# Designing a nanobody against ketopantoate hydroxymethyltransferase

Target, ketopantoate hydroxymethyltransferase from Bacillota: MIPITFLEDVADYVDGRITKVVLNGYYEITDFDVKQVREGIINMEYKVHNGAVPLITLIELRDSSNNVISSNNVYVPITTDTIITQTIRVKEG

Starting nanobody, numbered sequentially along its chain: QVQLVESGGGSVQAGGSLRLSCAASGSISSFLLMAWFRQAPGKGREGVAVIYAAGGSYDAVKGRFTISQDNAKNTLYLQMNSLKPEDTAMYYCAALARPTTYGWDNLPDAIDYWGQGTQVTVSS

This is the structural model for those sequences.
Amino acid sequence: MIPITFLEDVADYVDGRITKVVLNGYYEITDFDVKQVREGIINMEYKVHNGAVPLITLIELRDSSNNVISSNNVYVPITTDTIITQTIRVKEG
Amino acid sequence: QVQLVESGGGSVQAGGSLRLSCAASGSISSFLLMAWFRQAPGKGREGVAVIYAAGGSYDAVKGRFTISQDNAKNTLYLQMNSLKPEDTAMYYCAALARPTTYGWDNLPDAIDYWGQGTQVTVSS
Repeated sequence: MIPITFLEDVADYVDGRITKVVLNGYYEITDFDVKQVREGIINMEYKVHNGAVPLITLIELRDSSNNVISSNNVYVPITTDTIITQTIRVKEG
Repeated sequence: QVQLVESGGGSVQAGGSLRLSCAASGSISSFLLMAWFRQAPGKGREGVAVIYAAGGSYDAVKGRFTISQDNAKNTLYLQMNSLKPEDTAMYYCAALARPTTYGWDNLPDAIDYWGQGTQVTVSS
């Protein structure tokens, strides 16, 4: 059993590694409205303006060296200014 | 260092079809996306269709055009069906090699490689 305080430290580490969102493998977002760790959960919010990416097919979280930390295939049409909320929970398997 | 050369343009009557090709002088497998843009006289350059290396595609003409690529031939295609007079424009092949903060509306400012264009004329 991994102590909860260590799981929270892992979440802090992961949060520190995430520096950007990359949509469709090319479109970078570096400005987060929310990026915080609370109770072992990494919460992120960021904006996608209407006209920026008409259809999101892939969302990646990357570090500053462009290593992929998280990758999700999606289908999200962007027809208005949109706030995207993502969470990552660090837990014992 | 990559050159893009479009072909397949021409004149067609409304309702017809054309297939555009864009031949690259080097490998296209390393591009993050390839796209077709068009420009009608007196108008700005607008995005028509895009294909992403990460997967997926999008067209701005409600499914009438299909973008595809053949990495073995280093060629991008645009199948244009149900052509309308408003599709009359110079069509440009484009490729992006690096990530950008420029979105779809400003993507031309981030494009690394442009073709010379091929004219498509659709008569009624």

All structures and binding outcomes here are computed predictions, not laboratory measurements.

## Step 1: P99D

How should the P99D variant rank in predicted binding against the reference, meaning the best design so far (here, the starting one)?

Prediction: Far below the reference. The binder's P99, in CDR3, rests against target E28, and with aspartate there is no reliable binding pose. Aspartate brings a negative charge toward that glutamate and removes proline's backbone constraint; either could matter.

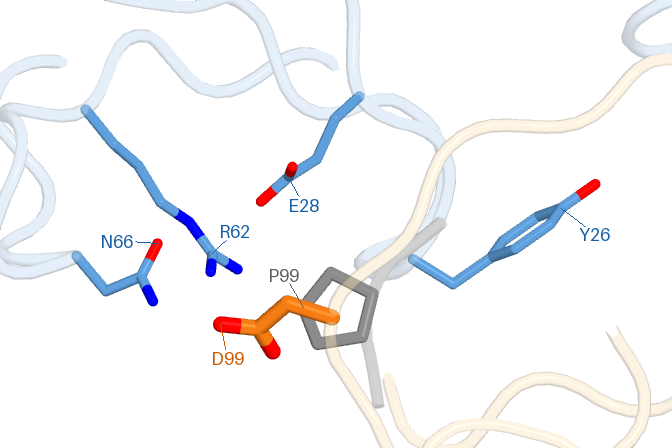
P99D overlaid on the reference pose near target Y26, E28, R62 and N66, with the old side chain gray, the new one orange and target residues blue. Only one of the repeated predictions is pictured each time, with dashes for its possible hydrogen bonds; the text goes by what most predictions agree on, which may be fewer bonds.

## Step 2: P99V

True or false: the P99V variant is expected to bind less tightly than the reference.

Prediction: True, much less tightly. Valine is uncharged and similar in size to proline, yet it too leaves the pose uncertain. Charge alone cannot explain both results, which suggests that proline's ring shapes CDR3 beside target E28.

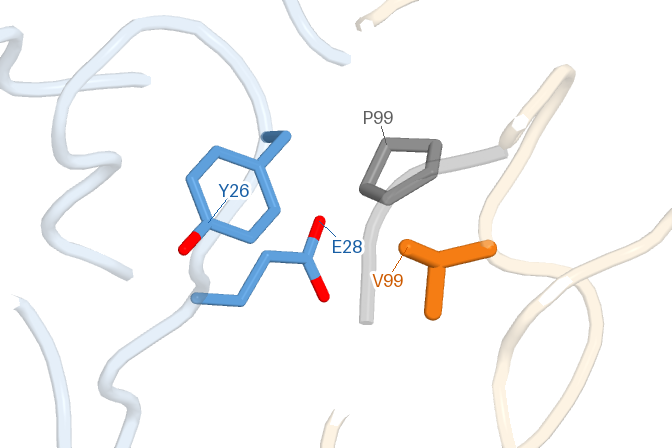
P99V overlaid on the reference pose, with target Y26 and E28.

## Step 3: L32W and L33R

Might L32W with L33R make this a weaker binder in the model?

Prediction: Yes, far weaker. Both CDR1 leucines lie against target Y26. Their replacements hydrogen-bond to the backbone of target G25 instead, and W32 leans on target R62 and N66. The pose shifts, and the binder's Y52 also leaves target Y26. Lost cover on that ring and repulsion between binder R33 and target R62 may outweigh the new bonds.

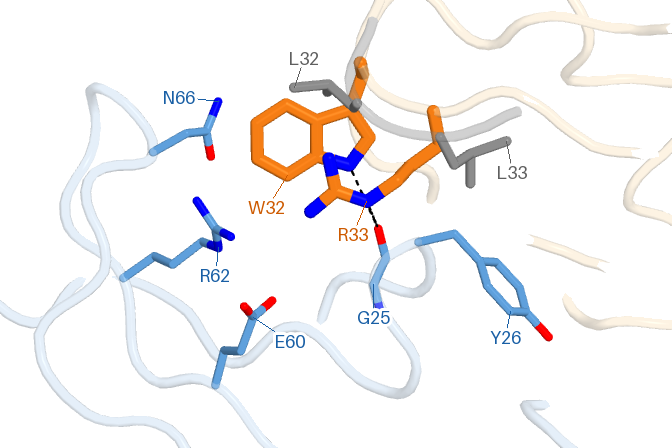
L32W and L33R, with the old binder overlaid on the new pose, near target G25, Y26 and R62.

## Step 4: Y58M

Would Y58M strengthen the binder's predicted grip?

Prediction: No, it weakens the grip greatly. The binder's Y58, in CDR2, sits against target P54, and methionine yields no dependable pose. A flexible chain may make a poorer seat for proline than a firm ring does.

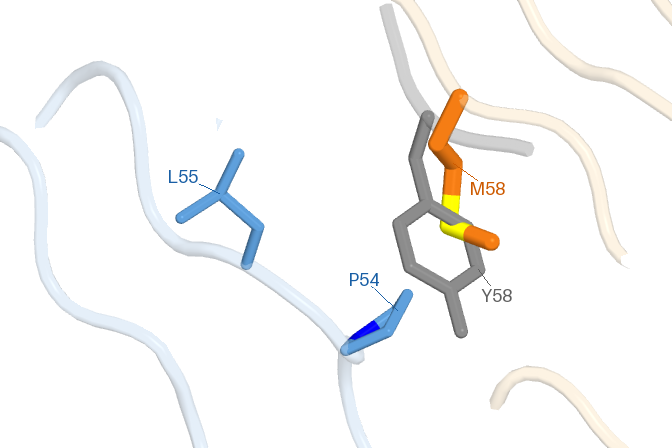
Y58M beside target P54 and L55.

## Step 5: L96M and G103R

Claim: the variant with L96M and G103R is a better modelled binder than the reference. Agree or disagree?

Prediction: Disagree; it binds far worse. In CDR3, L96 touches target Y26, while G103 only grazes target Y27, G51 and A52. The variant has no convincing pose. Methionine could loosen the packing or arginine could crowd the loop, and this pair cannot distinguish the two.

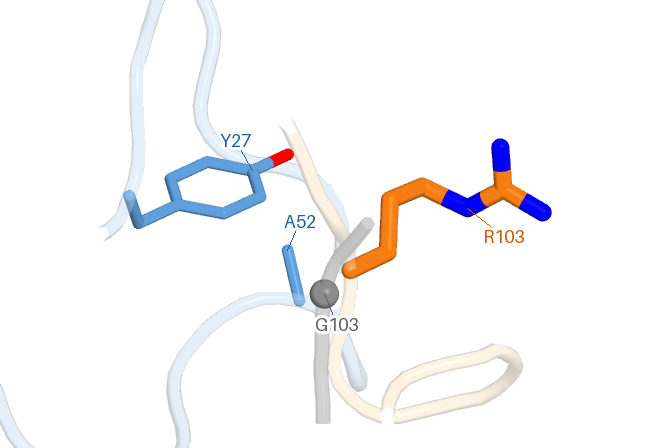
G103R overlaid on the reference pose, with target Y27 and A52.

## Step 6: A97T and A110L

Is the variant with A97T and A110L expected to keep, gain or lose binding?

Prediction: Likely to lose binding. Neither CDR3 position makes a lasting target contact, before or after. Elsewhere, binder T101 gains a backbone hydrogen bond to target Y27, while binder D105 loses its backbone bond with target G51. The larger side chains may act indirectly by reshaping the loop.

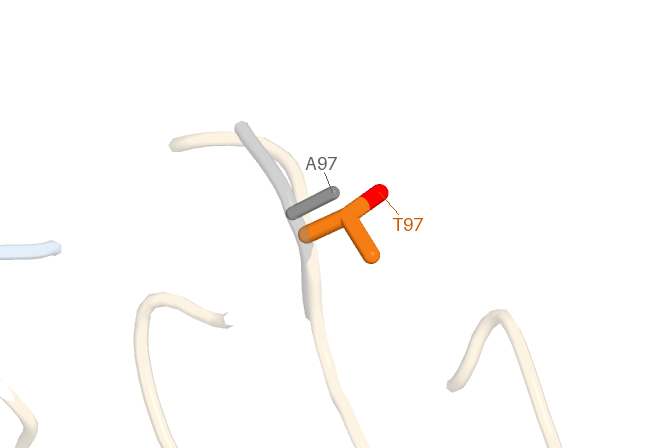
A97T, with no target residue close enough to be drawn.

## Step 7: G103Y

Where should the G103Y variant rank against the reference in predicted binding?

Prediction: Far below it. Glycine only brushes target Y27, G51 and A52, yet this change alone leaves no trustworthy pose. The loop may need glycine's small size or backbone freedom just before binder W104 and D105, which make backbone bonds with target G51.

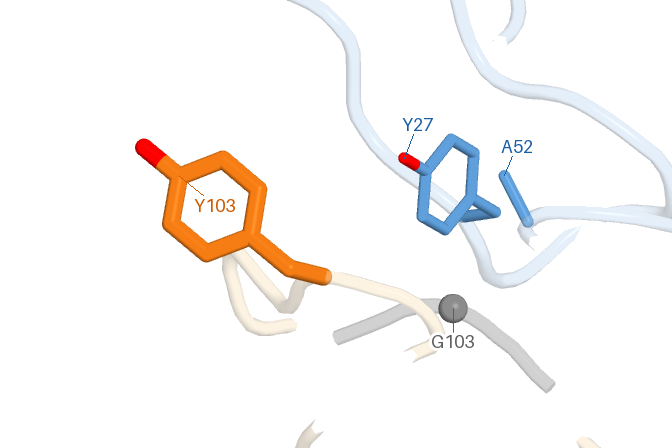
G103Y overlaid on the reference pose, with target Y27 and A52.

## Step 8: Y52D

True or false: the Y52D variant is predicted to bind less tightly than the reference.

Prediction: False; binding is roughly equal. The binder's Y52, in CDR2, hydrogen-bonds to target N24 and lies against both it and target Y26. Aspartate keeps only the Y26 contact, and binder G55 loses its bond to target T57. Binder A54 now meets target N24 and L58, perhaps compensating. The reference stays unchanged.

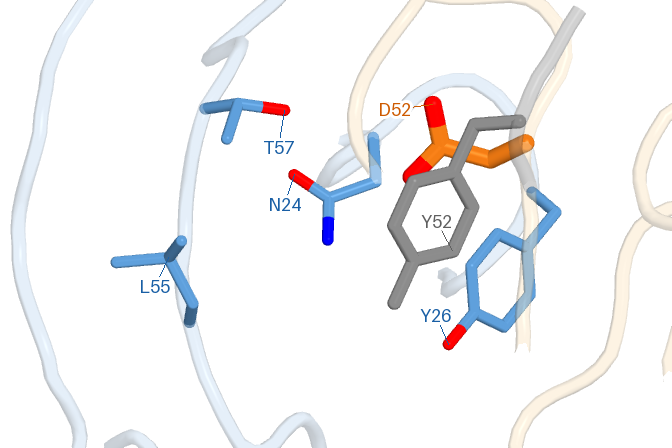
Y52D among target N24, Y26, L55 and T57.

## Step 9: Y52R and Y102D

Could you tell me whether Y52R with Y102D weakens modelled binding?

Prediction: Yes, by a wide margin. The changes replace the binder tyrosine bonded to target N24 and a CDR3 tyrosine that skims target Y26 and Y27. No credible pose emerges. Arginine may fit poorly, or the loop may miss the ring at 102; the effects are not separated.

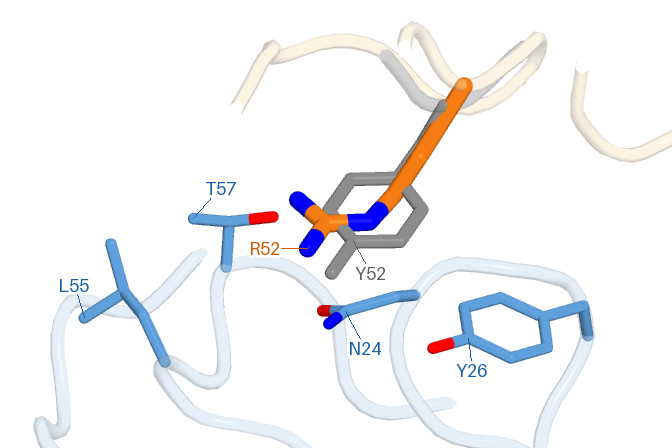
Y52R among target N24, Y26, L55 and T57.

## Step 10: Y52E

Would Y52E strengthen the binder's computed hold on the target?

Prediction: Yes, it strengthens binding. Glutamate keeps tyrosine's packing on target N24 and Y26 and hydrogen-bonds to both, where tyrosine bonds only to N24. Being one carbon longer than aspartate plausibly gives it the reach. Binder W104 and D105 also gain hydrogen bonds to target Y26 and H49, respectively, although the bond from binder G55 to target T57 goes, along with some CDR3 packing. This variant becomes the reference.

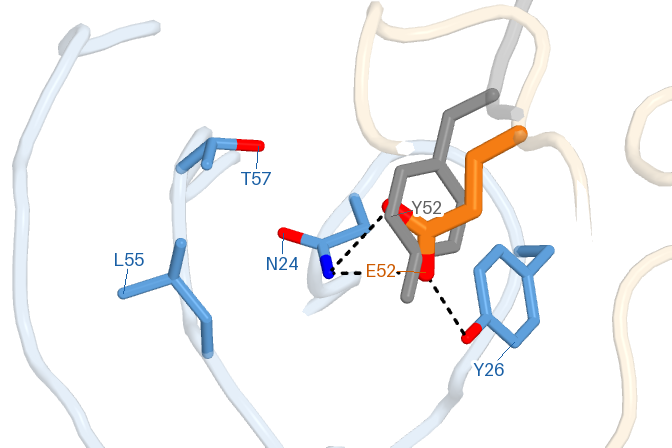
Y52E among target N24, Y26, L55 and T57.

## Step 11: T100R and Y102E

Claim: adding T100R and Y102E improves predicted binding. Agree or disagree?

Prediction: Disagree; it binds much worse. The backbone of binder T100, in CDR3, pairs with those of target Y26 and E28, while binder Y102 lightly touches target Y27. Although arginine might seem suited to the acidic E28, the pose becomes unreliable. Either change could disturb the backbone pairing.

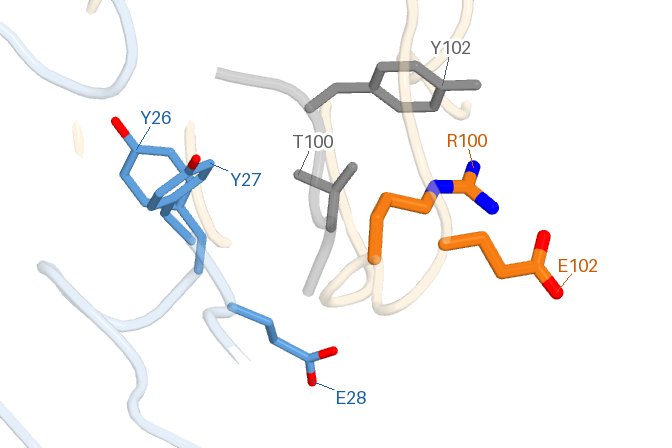
T100R and Y102E overlaid on the reference pose, with target Y26, Y27 and E28.

## Step 12: T100E and G103V

Should we expect T100E with G103V to keep, gain or lose binding?

Prediction: Likely to lose a great deal. The model cannot settle on a pose. Glutamate adds negative charge where the binder pairs with target E28, and valine adds bulk near target Y27 and A52. Given step 7, losing the glycine might be enough.

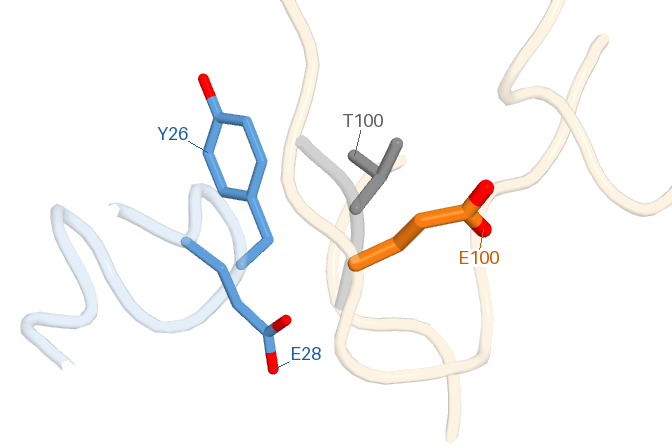
T100E overlaid on the reference pose, with target Y26 and E28.

## Step 13: L33V

How should the L33V variant rank against the reference in modelled binding?

Prediction: Below the reference. Like leucine, valine in this CDR1 position touches target Y26. However, binder W104 loses its hydrogen bond to that tyrosine and its packing against target P54. Leucine's extra carbon may help hold the surrounding contacts in place.

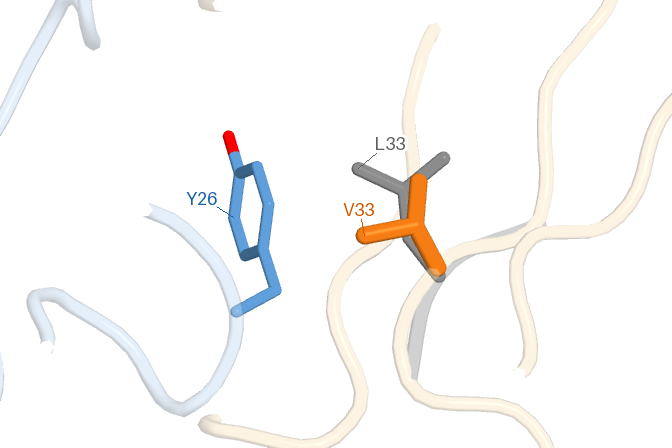
L33V beside target Y26.

## Step 14: Y58G and L96I

True or false: the variant with Y58G and L96I is expected to bind less tightly than the reference.

Prediction: True, far less tightly, with no well-defined pose. In the reference, binder Y58 covers target P54 and L55, and binder L96 meets target Y26. Glycine removes a whole side chain while isoleucine only moves a branch, so Y58G looks the likelier cause, though this step does not isolate it.

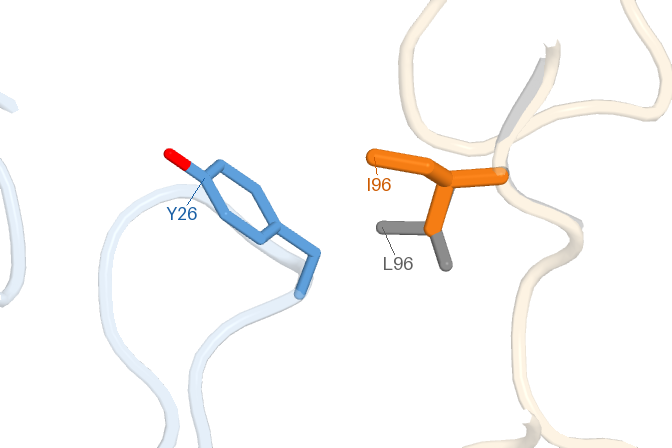
L96I overlaid on the reference pose, with target Y26.

## Step 15: A54S

I wonder whether A54S makes this a weaker predicted binder?

Prediction: Not weaker, just about equivalent. Serine keeps this CDR2 alanine's contact with target N24 and adds a hydrogen bond to its backbone. That bond may only repay the cost of taking the hydroxyl out of water. The reference keeps alanine.

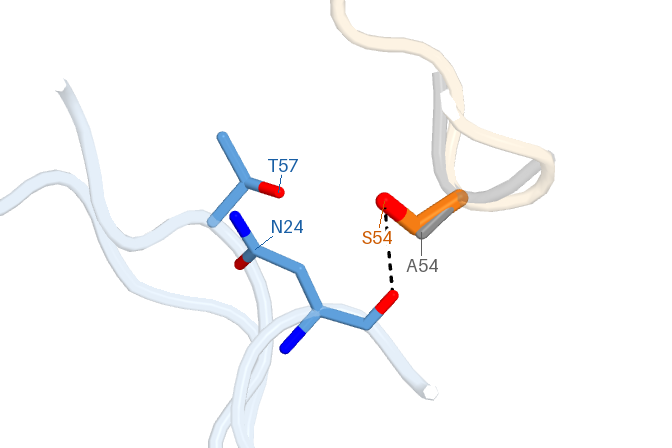
A54S near target N24 and T57.

## Step 16: L96D and T101P

Would L96D with T101P tighten the modelled grip?

Prediction: No, it weakens the grip sharply, and the pose is left in doubt. Aspartate puts a charge where binder L96 offers a nonpolar surface to target Y26. Binder T101 scarcely meets target Y27 and E28, but proline there could bend the backbone next to T100's hydrogen bonds. Either might be responsible.

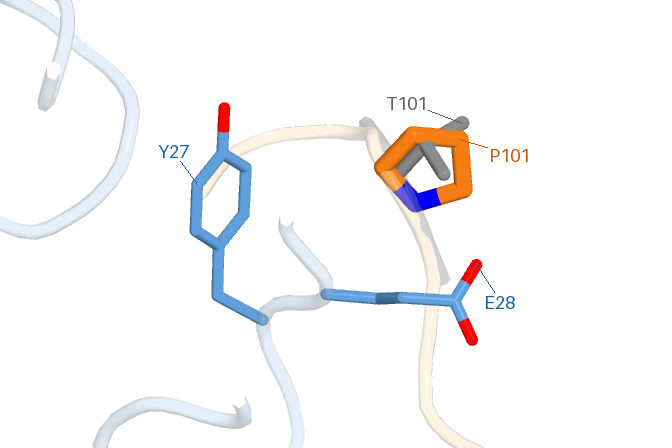
T101P beside target Y27 and E28.

## Step 17: T100G

Claim: the T100G variant is a better predicted binder than the reference. Agree or disagree?

Prediction: Disagree; it binds far worse. Binder T100 bonds to target Y26 and E28 through backbone atoms that glycine also has, yet no secure pose remains. Threonine's branched side chain probably favors the extended shape that this pairing needs.

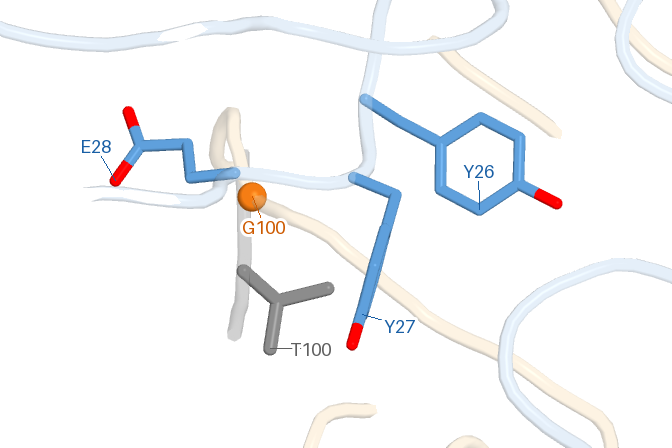
T100G overlaid on the reference pose, with target Y26, Y27 and E28.

## Step 18: L32N and Y102F

Is L32N with Y102F expected to keep, gain or lose binding?

Prediction: Likely to lose heavily. Binder N32 retains leucine's contact with target Y26 and adds target G25, while binder F102 grazes target Y27 as tyrosine does. The contacts do not explain the drop. A polar amide may suit the Y26 ring poorly, but the missing hydroxyl at 102 could also matter.

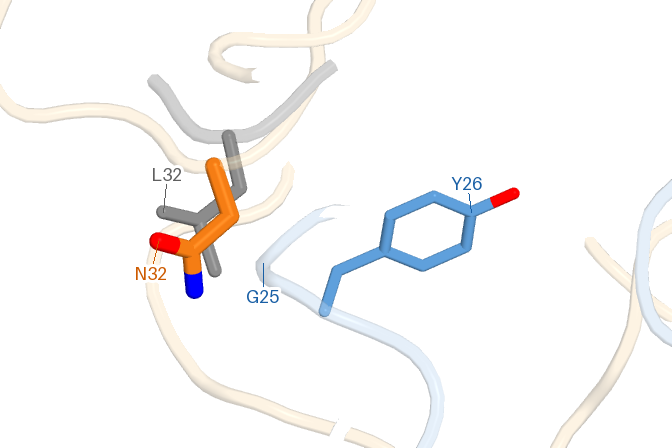
L32N beside target G25 and Y26.

## Step 19: Y58L and L96I

Where should the variant with Y58L and L96I rank in predicted binding?

Prediction: Above the reference. Binder L58 keeps tyrosine's contact with target P54, though not with L55, and binder I96 stays against target Y26. Binder A54 gains packing on target L58, and binder W104 on target A52.

This variant differs from step 14 only at position 58, so leucine is clearly favored over glycine there. Its compact, branched shape may seat the proline better than glycine or flexible methionine can. Neither change is tested alone, so the gain belongs to the pair, and both are kept.

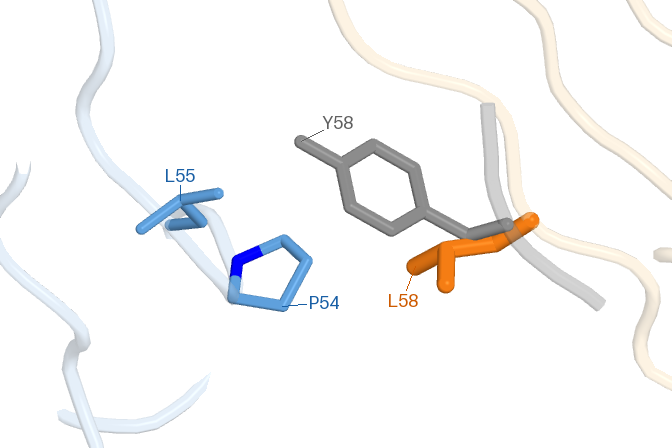
Y58L beside target P54 and L55.

## The resulting design

The best design carries Y52E, Y58L and L96I. It is predicted to bind better than the starting nanobody, with moderate confidence in the modelled interface.

Final sequence: QVQLVESGGGSVQAGGSLRLSCAASGSISSFLLMAWFRQAPGKGREGVAVIEAAGGSLDAVKGRFTISQDNAKNTLYLQMNSLKPEDTAMYYCAAIARPTTYGWDNLPDAIDYWGQGTQVTVSS

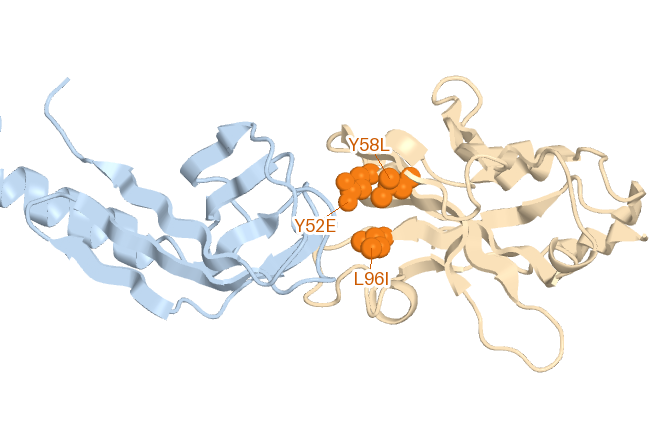
The whole final complex, with the target pale blue, the binder pale orange and side chains that differ from the start as orange spheres.

## What this target wants from a binder

The predictions favor nonpolar packing around Y26, on a target strand, from binder L32, L33 and I96. They also favor glutamate at binder position 52, which hydrogen-bonds to target N24 and Y26; aspartate there only matches the original tyrosine.

At the target loop containing H49 to P54, the favored partners are binder W104 and D105, which form backbone bonds, and a leucine or tyrosine at binder position 58 against the proline. In CDR3, the models also prefer proline at 99, threonine at 100 and glycine at 103, probably because they shape the loop for backbone pairing with the target.

The predictions argue against replacing those three residues, shortening binder L33, or using methionine or glycine at binder position 58. Polar or charged replacements for the leucines around target Y26 also fare badly, though they are tested only in pairs. An added hydrogen bond does not guarantee a predicted gain, and a position that hardly touches the target is not necessarily free to change.